Designing an antibody Fv against UPF0145 protein Dred_2155

The target is UPF0145 protein Dred_2155 from Desulforamulus reducens: MIITTTGIIEGKPIRQYFGLVNGEAIMGANVVRDIFASITDIVGGRSGAYESKLAHAREIALEEMTEQARRMGANAIVGVDLDYEVIREGMLMVSASGTAVQI

The starting Fv, numbered sequentially along each chain: VH: QVQLQQSGPRLVRPSQTLSLTCAISGDSVSSSGVIWSWIRQSPSRGLEWLGRTLYHKIWRNYYAVSVKSRITVNPDTSRNQFTLQLNSVTPEDTALYYCAREGYDEDNDEYEMYWGQGTLVTVSS VL: QSALTQPASVSGSPGQSITISCTGTSSDYEIYDDISWYQQHPDKAPKVLLYDVSKRPSGVSSRFSGSKSGNTASLTISGLQAEDQADYHCSSENPRFTLVFGGGTKLTVL

Predicted structure:
């Protein structure tokens, strides 16, 4: 499964659109305070001492999105976006979204 | 002061659907980030978390793997309540069922949990 | 099939300290950062004693403390009192926002 933030993959035209796919993970506990300081770094490409926990939450969100796309028969997801939201103190949501396609 | 009042049948026959209701006073079921849960307890299995719902921009539902194929938790904003539906019940679903509210008091920086009074449900023919 | 193992029972005398363990499977170590502990007296709903390993809500005695080392969380009750006789449960929340409970521990105060 190819996952990209771009709307297309050069040289591989989209043959079919399957629609929107999503995945999410929710991190609780004391990790949120330190993740909050690191979210900008991860969006910018680097993260601090809590990289492993945030990376795991991101991995879960991407896995759920990918499984949804796979059930649709897709081989790629384009226009992927990651979103980080504090639901409340001690609860951070990581969301992945994109468009499932056949290339 | 948040209060949770449970209602529903105490006897359900095998293969039927168990339906329980948790009515909320002192809060809204649609309060953002507040978690509404169903938990059951039996002598043989102890405490068992079944599922939860919460509102944050959209409704989100999470279910225990053991019941995921049979469970639905539904919020009802018009009646300010949430329900448990558990399909295809067996005698192993006999338990004391609790609803619960899990929240966070930002002013006091602490976790809050409120429980309903419990409903003993027997699954028997 | 509990993912969290607790001793079935523990006992102690008034004034002693006791510890109740809660051990998860080695396959999911990070789940235990969101460990909670509950006290349950007969015919009552459980009550939160600790959350996030060691945080106490208002109204919970400082005699209750929590810790975590590796894949094991511990609840310690110091200065054991007769009213501490109850069932004690642990729970863990994972990043998929689902929970599991331990099997529970019956504490007897002798």
């Amino acid at each position: 499964m190819i996952i990209t933030t771009t709307g297309i993959i050069e040289g591989k035209p989209i043959r079919q659109y399957f629609g929107l796919v999503n995945g999410e993970a929710i991190m609780g506990a004391n990790v949120v305070r330190d993740i909050f300081a690191s979210i900008t770094d991860i969006v910018g490409g680097r993260s601090g001492a809590y990289e492993s926990k945030l990376a795991h939450a991101r991995e879960i969100a991407l896995e759920e999105m990918t499984e949804q796309a796979r059930r649709m028969g897709a081989n790629a997801i384009v226009g992927v976006d990651l979103d980080y939201e504090v639901i409340r103190e001690g609860m951070l949501m990581v969301s992945a979204s994109g468009t499932a396609v056949q290339i | 002061q948040v209060q949770l009042q449970q209602s529903g049948p105490r006897l359900v026959r095998p293969s039927q659907t168990l339906s329980l209701t948790c009515a909320i006073s002192g809060d809204s079921v649609s309060s953002s980030g507040v978690i509404w849960s169903w938990i059951r307890q039996s002598p043989s299995r102890g405490l068992e978390w079944l599922g939860r719902t919460l509102y944050h921009k959209i409704w989100r539902n999470y279910y225990a793997v053991s019941v995921k194929s049979r469970i639905t938790v539904n919020p009802d904003t018009s009646r300010n309540q949430f329900t448990l539906q558990l399909n295809s019940v067996t005698p192993e679903d006999t338990a004391l069922y609790y609803c619960a509210r899990e929240g966070y008091d930002e002013d006091n920086d602490e976790y809050e949990m409120y429980w309903g009074q419990g409903t003993l449900v027997t699954v028997s023919s | 099939q509990s993912a969290l193992t607790q001793p079935a029972s523990v006992s102690g005398s008034p004034g002693q300290s006791i510890t109740i363990s809660c051990t998860g499977t080695s396959s999911d170590y990070e789940i235990y950062d969101d460990i909670s502990w509950y006290q349950q007296h007969p015919d009552k709903a459980p009550k939160v004693l600790l959350y996030d390993v060691s945080k106490r809500p208002s109204g919970v005695s400082s005699r209750f403390s929590g810790s975590k080392s590796g894949n094991t969380a511990s609840l310690t009750i110091s200065g054991l009192q007769a009213e501490d006789q109850a069932d004690y449960h642990c729970s863990s929340e994972n990043p998929r926002f689902t929970l599991v409970f331990g099997g529970g521990t019956k504490l007897t105060v002798l």

All structures here are predicted, and effects on binding are computed from them rather than measured.

1. The edits VH H56Y, VH E106Q and VL K55H are predicted to strengthen binding slightly over the start. In CDR-H2, VH Y56 keeps the hydrogen bond to target E85, and its larger ring extends the packing from target I87 to E85 and M93. VH Q106 settles against target R88, while VL H55 gives up a hydrogen bond to target N30 but removes a positive charge near target R33. Either packing or reduced repulsion could help, and this design becomes the incumbent.

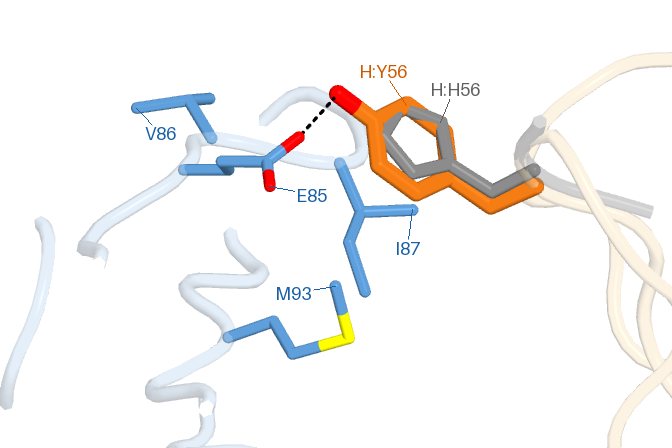
VH H56Y beside target E85, I87 and M93, with the old side chain gray, the new one orange and target residues blue. The close-ups each come from a single predicted structure, whose polar contacts are dashed; the text follows the consensus of the predictions, so the two can differ.

2. VH Y56H with VL I31F leaves predicted binding about the same. The histidine still hydrogen-bonds to target E85, although it no longer reaches target M93. VL F31, in CDR-L1, finds no lasting partner. The incumbent stays.

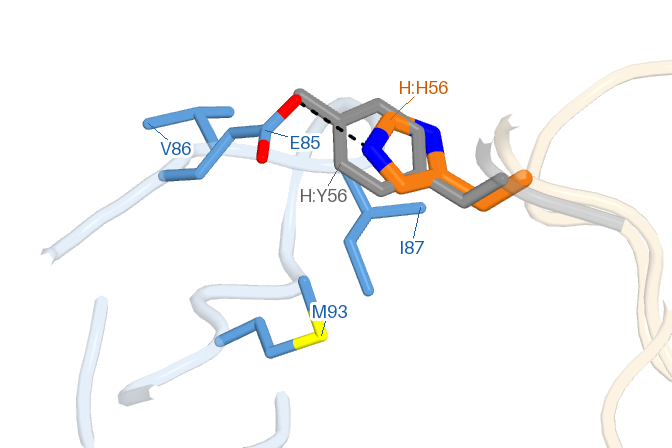
VH Y56H with target E85, I87 and M93.

3. Pairing VH Y56H with VH E102D makes no appreciable difference to predicted binding. The bond to target E85 again survives, and neither acid at VH 102, in CDR-H3, steadily touches the target. Neither edit is kept.

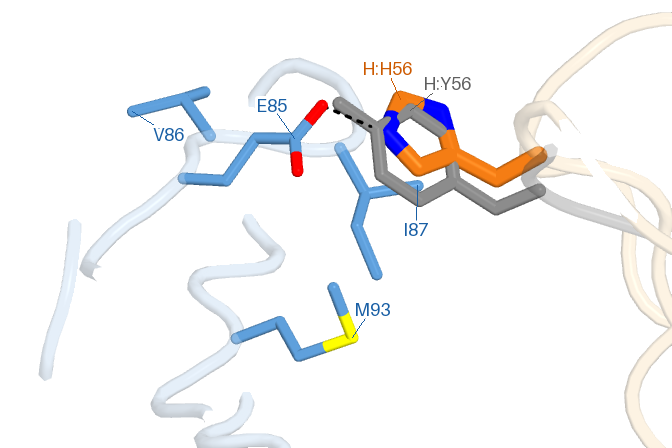
VH Y56H near target E85, V86, I87 and M93.

4. With VH G103A and VH Y111L, binding is predicted to hold level. In CDR-H3, VH A103 stays clear of the target as the glycine does, and VH L111 only grazes target A29 and R88. The incumbent remains.

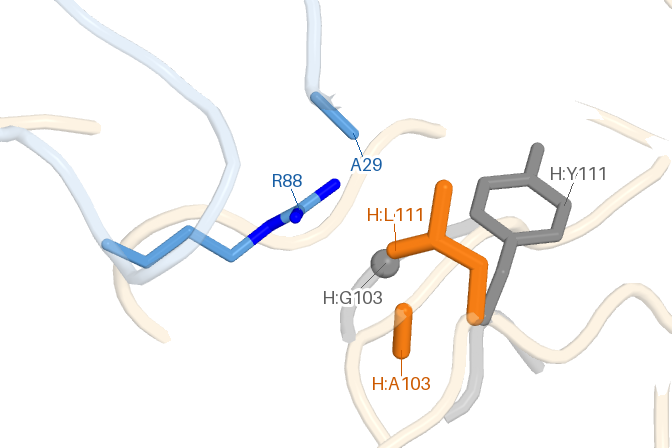
VH Y111L and G103A with target A29 and R88.

5. Together, VH E102D and VL I31F are predicted to improve binding slightly. VL F31 now rests against H56 on the target's helix, which the isoleucine does not engage, while VH D102 still lacks a partner. The ring contact may account for the gain, but neither edit is tested alone. Both carry forward.

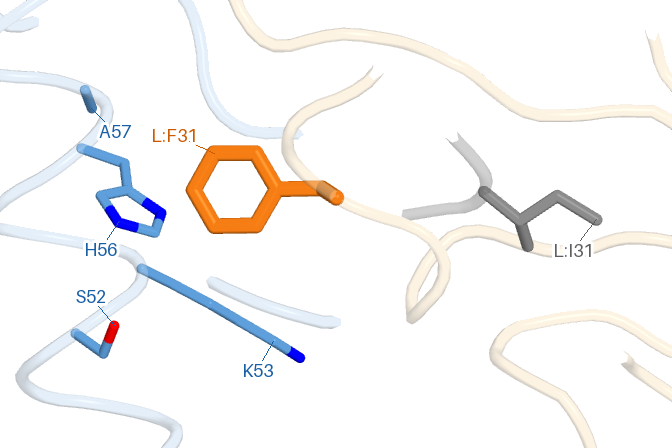
VL I31F near target S52, K53, H56 and A57, with the old binder laid onto the new pose.

6. VL F31E and VL D34Y leave predicted binding essentially unchanged. VL E31 keeps the packing against target H56 and adds a hydrogen bond, and VL Y34 newly reaches target G28 and V31. The added contacts bring no net benefit, so the incumbent stands.

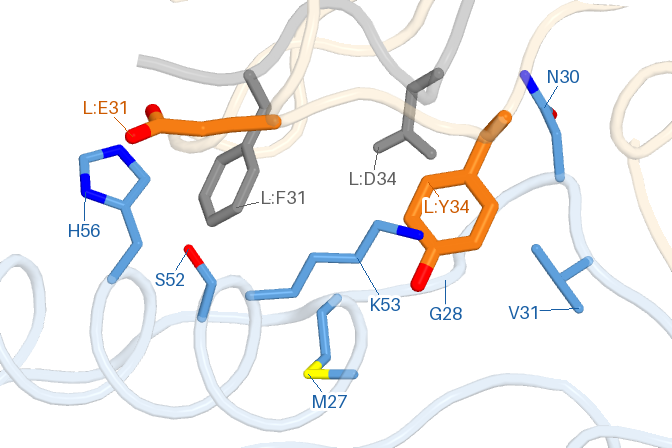
VL D34Y and F31E with target G28, V31 and H56.

7. VH L54F, Y56H and Y111L are predicted to strengthen binding. Where leucine only brushes the target, VH F54 lies against target I26 and I87, hydrophobic strand residues that suit a broad ring. VH H56 holds the bond to target E85, and VH L111 just reaches target R88. Meanwhile VH D102 gains a salt bridge to that arginine, and the positive VH R101 no longer sits close to it. The ring and the better charge pairing plausibly share the credit. All three edits enter the incumbent.

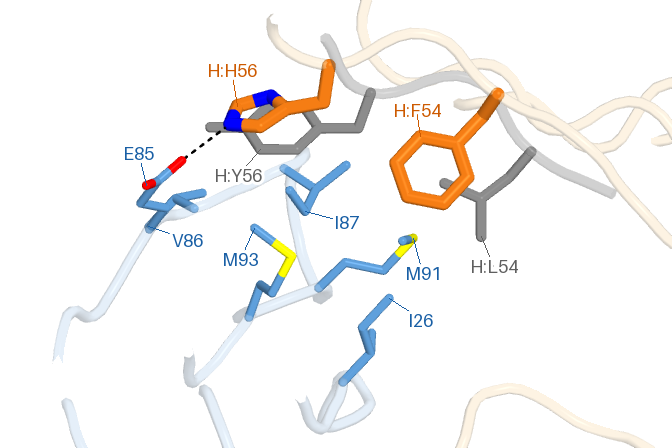
VH Y56H and L54F with target I26, E85, I87 and M93.

8. The combination of VH V34W and VH K57Q is predicted to weaken binding. Neutral VH Q57 cannot keep the lysine's salt bridge to target E85, and VH W34 only skims target R88, as valine does. VH D102 also loses its bridge to target R88, so lost charge pairing is a likely cause. The edits are dropped.

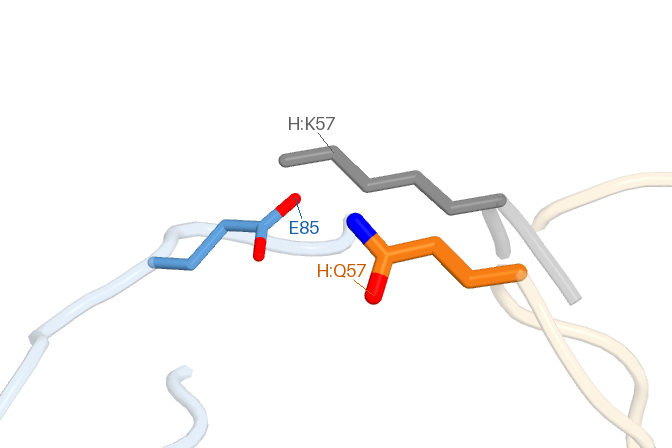
VH K57Q beside target E85.

9. VH V29I and VL T98G are predicted to improve binding slightly. Neither position has a stable target contact before or after, so any effect is presumably indirect. The pose shifts, bringing VH D102 and L111 against target R88 and VH H56 against target E85, while VL F31 leaves target H56. This is the new incumbent.

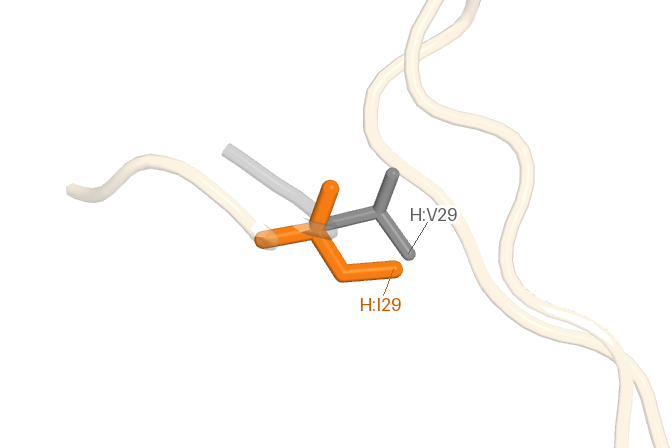
VH V29I, with no target residue close enough to be drawn.

10. VH F54L, VH L111Y and VL P95L are predicted to impair binding severely. In CDR-L3, VL L95 spreads from target A57 onto M27, K53 and H56, and the pose moves. VH L54 loses target I87, VH Y111 leaves target R88 for V31 and V32, and the VH D102 salt bridge breaks. The new contacts apparently cannot replace the hold on the target's strand. The incumbent stays.

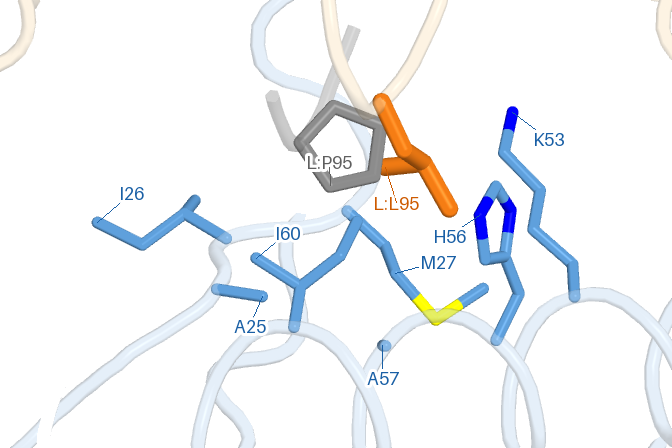
VL P95L among target M27, K53, H56 and A57.

11. With VH V34M, K57H and D102Y, binding is predicted to weaken greatly. VH M34 gains packing against target R88, but VH H57 forfeits the salt bridge to target E85, and VH Y102 loses target R88 entirely as the pose shifts. Removing both charged partners probably outweighs the added packing. Nothing is kept.

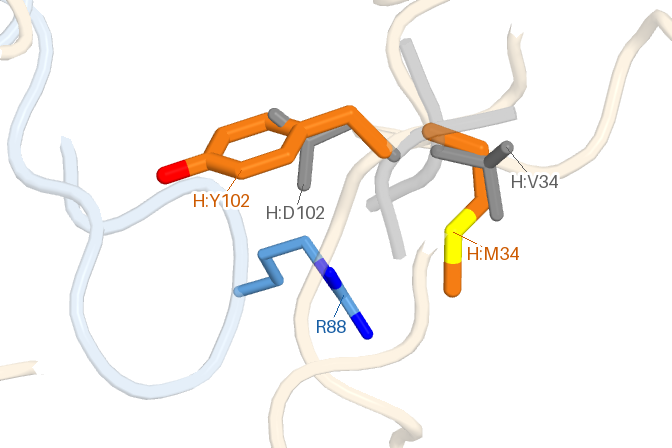
VH D102Y and V34M near target R88, with the old binder laid onto the new pose.

12. VH K57N, VL D33H and VL P95L are predicted to weaken binding sharply. VL H33 makes new contacts around target M27 to V31, and VL L95 covers more of the helix. However, VH N57 has no salt bridge to target E85, VH F54 leaves target I26, and packing around target R88 thins. These losses seem to dominate, and the incumbent holds.

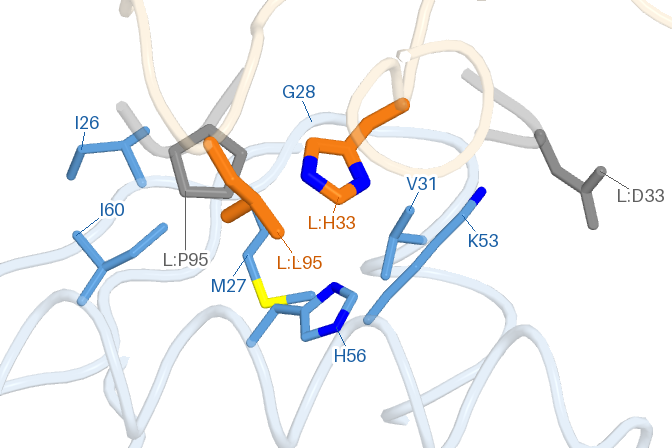
VL P95L and D33H with target M27, V31, K53 and H56.

13. The set VH G33L, VH G103A and VL P95S is predicted to impair binding greatly. VH L33 meets target R88, VH A103 changes little, and VL S95 hydrogen-bonds to the backbone of target I26. Elsewhere VH I35, F54 and D102 lose their packing against target M91, I26 and R88, respectively. Replacing glycines and a proline may alter loop shape, though no single cause is isolated. The set is discarded.

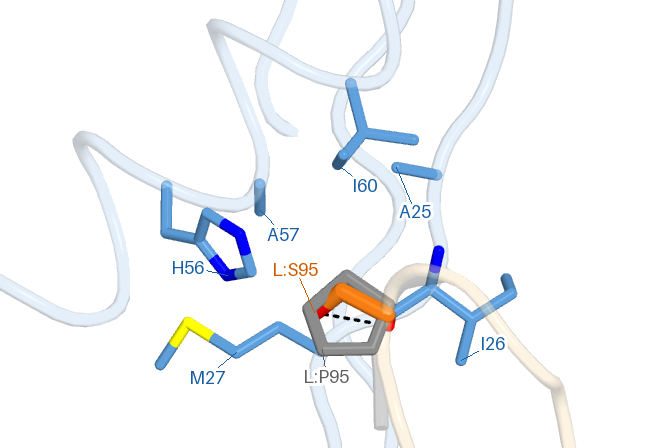
VL P95S near target I26 and A57.

14. Predicted binding is about unchanged by VH R60H, VL E93V and VL P95M. VH H60 trades a salt bridge with target E24 for a hydrogen bond, and VL V93 loses contact with target I26 to G28. In a shifted pose, VL M95 pairs its backbone with target I26 and lies against target M27, H56, A57 and I60. Gains and losses may cancel, and the incumbent remains.

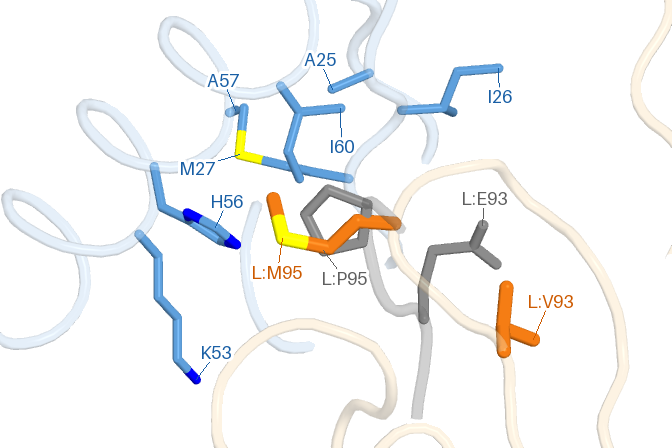
VL P95M and E93V with target I26, M27, H56 and I60.

15. VH I35V, VH H56V and VL E93N are predicted to weaken binding slightly. VH V56 still contacts target E85 but cannot hydrogen-bond to it through its side chain. The shorter VH V35 and VL N93 draw back from target M91 and I26 to G28, respectively. Any of these losses could matter, and no edit is retained.

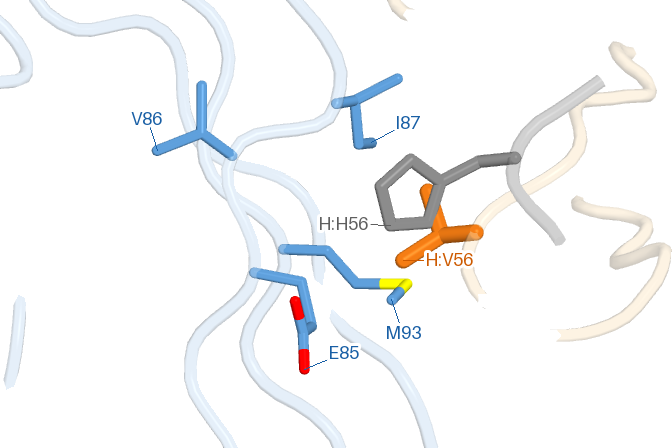
VH H56V with target E85, I87 and M93.

16. Combining VH F54L, VH H56F and VL Y32E is predicted to impair binding. VH L54 loses the ring's packing against target I26 and I87, and VH F56 lacks the hydrogen bond to target E85. VL E32 moves from target K53 to A49 and Y50, which apparently does not compensate. The incumbent stands.

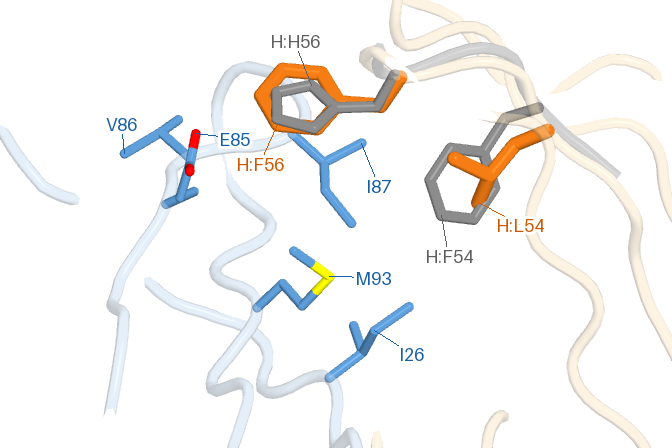
VH H56F and F54L with target I26, E85 and I87.

17. VH G33R, VL E30G and VL E93D are predicted to weaken binding. VH R33 gains a salt bridge to target E89, but VL G30 gives up a hydrogen bond to target S52. The shorter VL D93 exchanges target I26 to G28 for K53 and M91, and VH F54 also leaves target I26. Uncovering that stretch may be the cost. The edits are set aside.

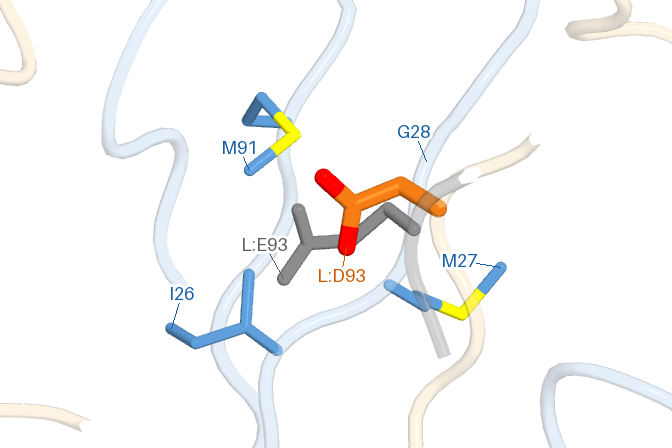
VL E93D near target I26, M27, G28 and M91.

18. With VH H56I, VL D34N and VL P95V, binding is predicted to weaken. VH I56 keeps its packing but loses the hydrogen bond to target E85, a plausible contributor. VL N34 adds a bond to the backbone of target G28, and VL V95 exchanges target A57 for M27, H56 and I60. The incumbent is unchanged.

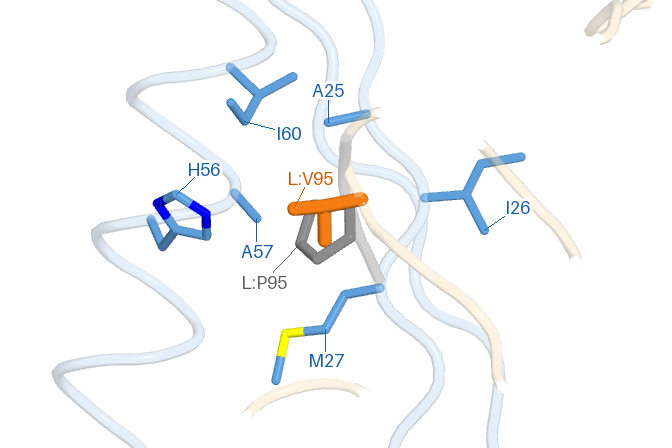
VL P95V among target M27, H56, A57 and I60.

The best design is the incumbent from trial 9: VH: QVQLQQSGPRLVRPSQTLSLTCAISGDSISSSGVIWSWIRQSPSRGLEWLGRTFYHKIWRNYYAVSVKSRITVNPDTSRNQFTLQLNSVTPEDTALYYCARDGYDQDNDELEMYWGQGTLVTVSS VL: QSALTQPASVSGSPGQSITISCTGTSSDYEFYDDISWYQQHPDKAPKVLLYDVSHRPSGVSSRFSGSKSGNTASLTISGLQAEDQADYHCSSENPRFGLVFGGGTKLTVL

It carries VH V29I, L54F, E102D, E106Q and Y111L, with VL I31F, K55H and T98G. Its predicted binding is far better than that of the start, with moderate confidence in the modelled interface.

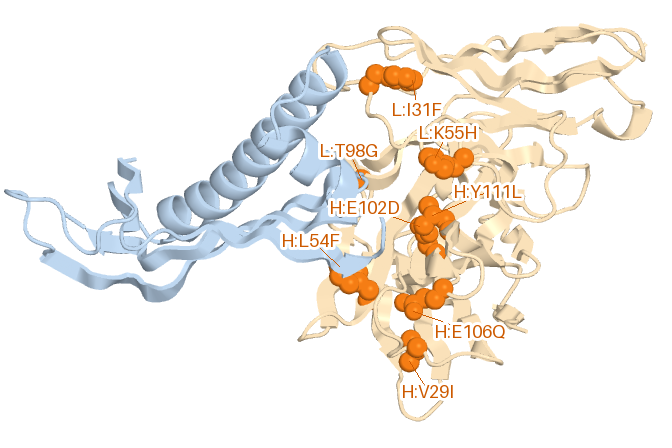
The final complex, with the target pale blue, the binder pale orange and side chains that differ from the start as orange spheres.

For this target, the predictions favor hydrophobic cover on the strands, with matching charges alongside. An aromatic ring at VH 54 spans target I26 and I87, and VH I35 covers target M91. VH K57 pairs with target E85, VH D102 with target R88, and VH R60 and Y62 with target E24. VH 56 appears to suit a side chain that can hydrogen-bond to target E85, whether histidine or tyrosine. VL E93 lies along target I26 to G28, while VL P95 and R96 meet the helix at target A57, I60 and E63.

The predictions disfavor neutral replacements for VH K57, a nonpolar VH 56 and a return to leucine at VH 54. Replacing VL P95 accompanies weaker predicted binding except in the methionine trial. Because the edits come in groups, these preferences are inferences, but extra contacts elsewhere seldom appear to repay a looser hold on target I26, E85, I87 and R88.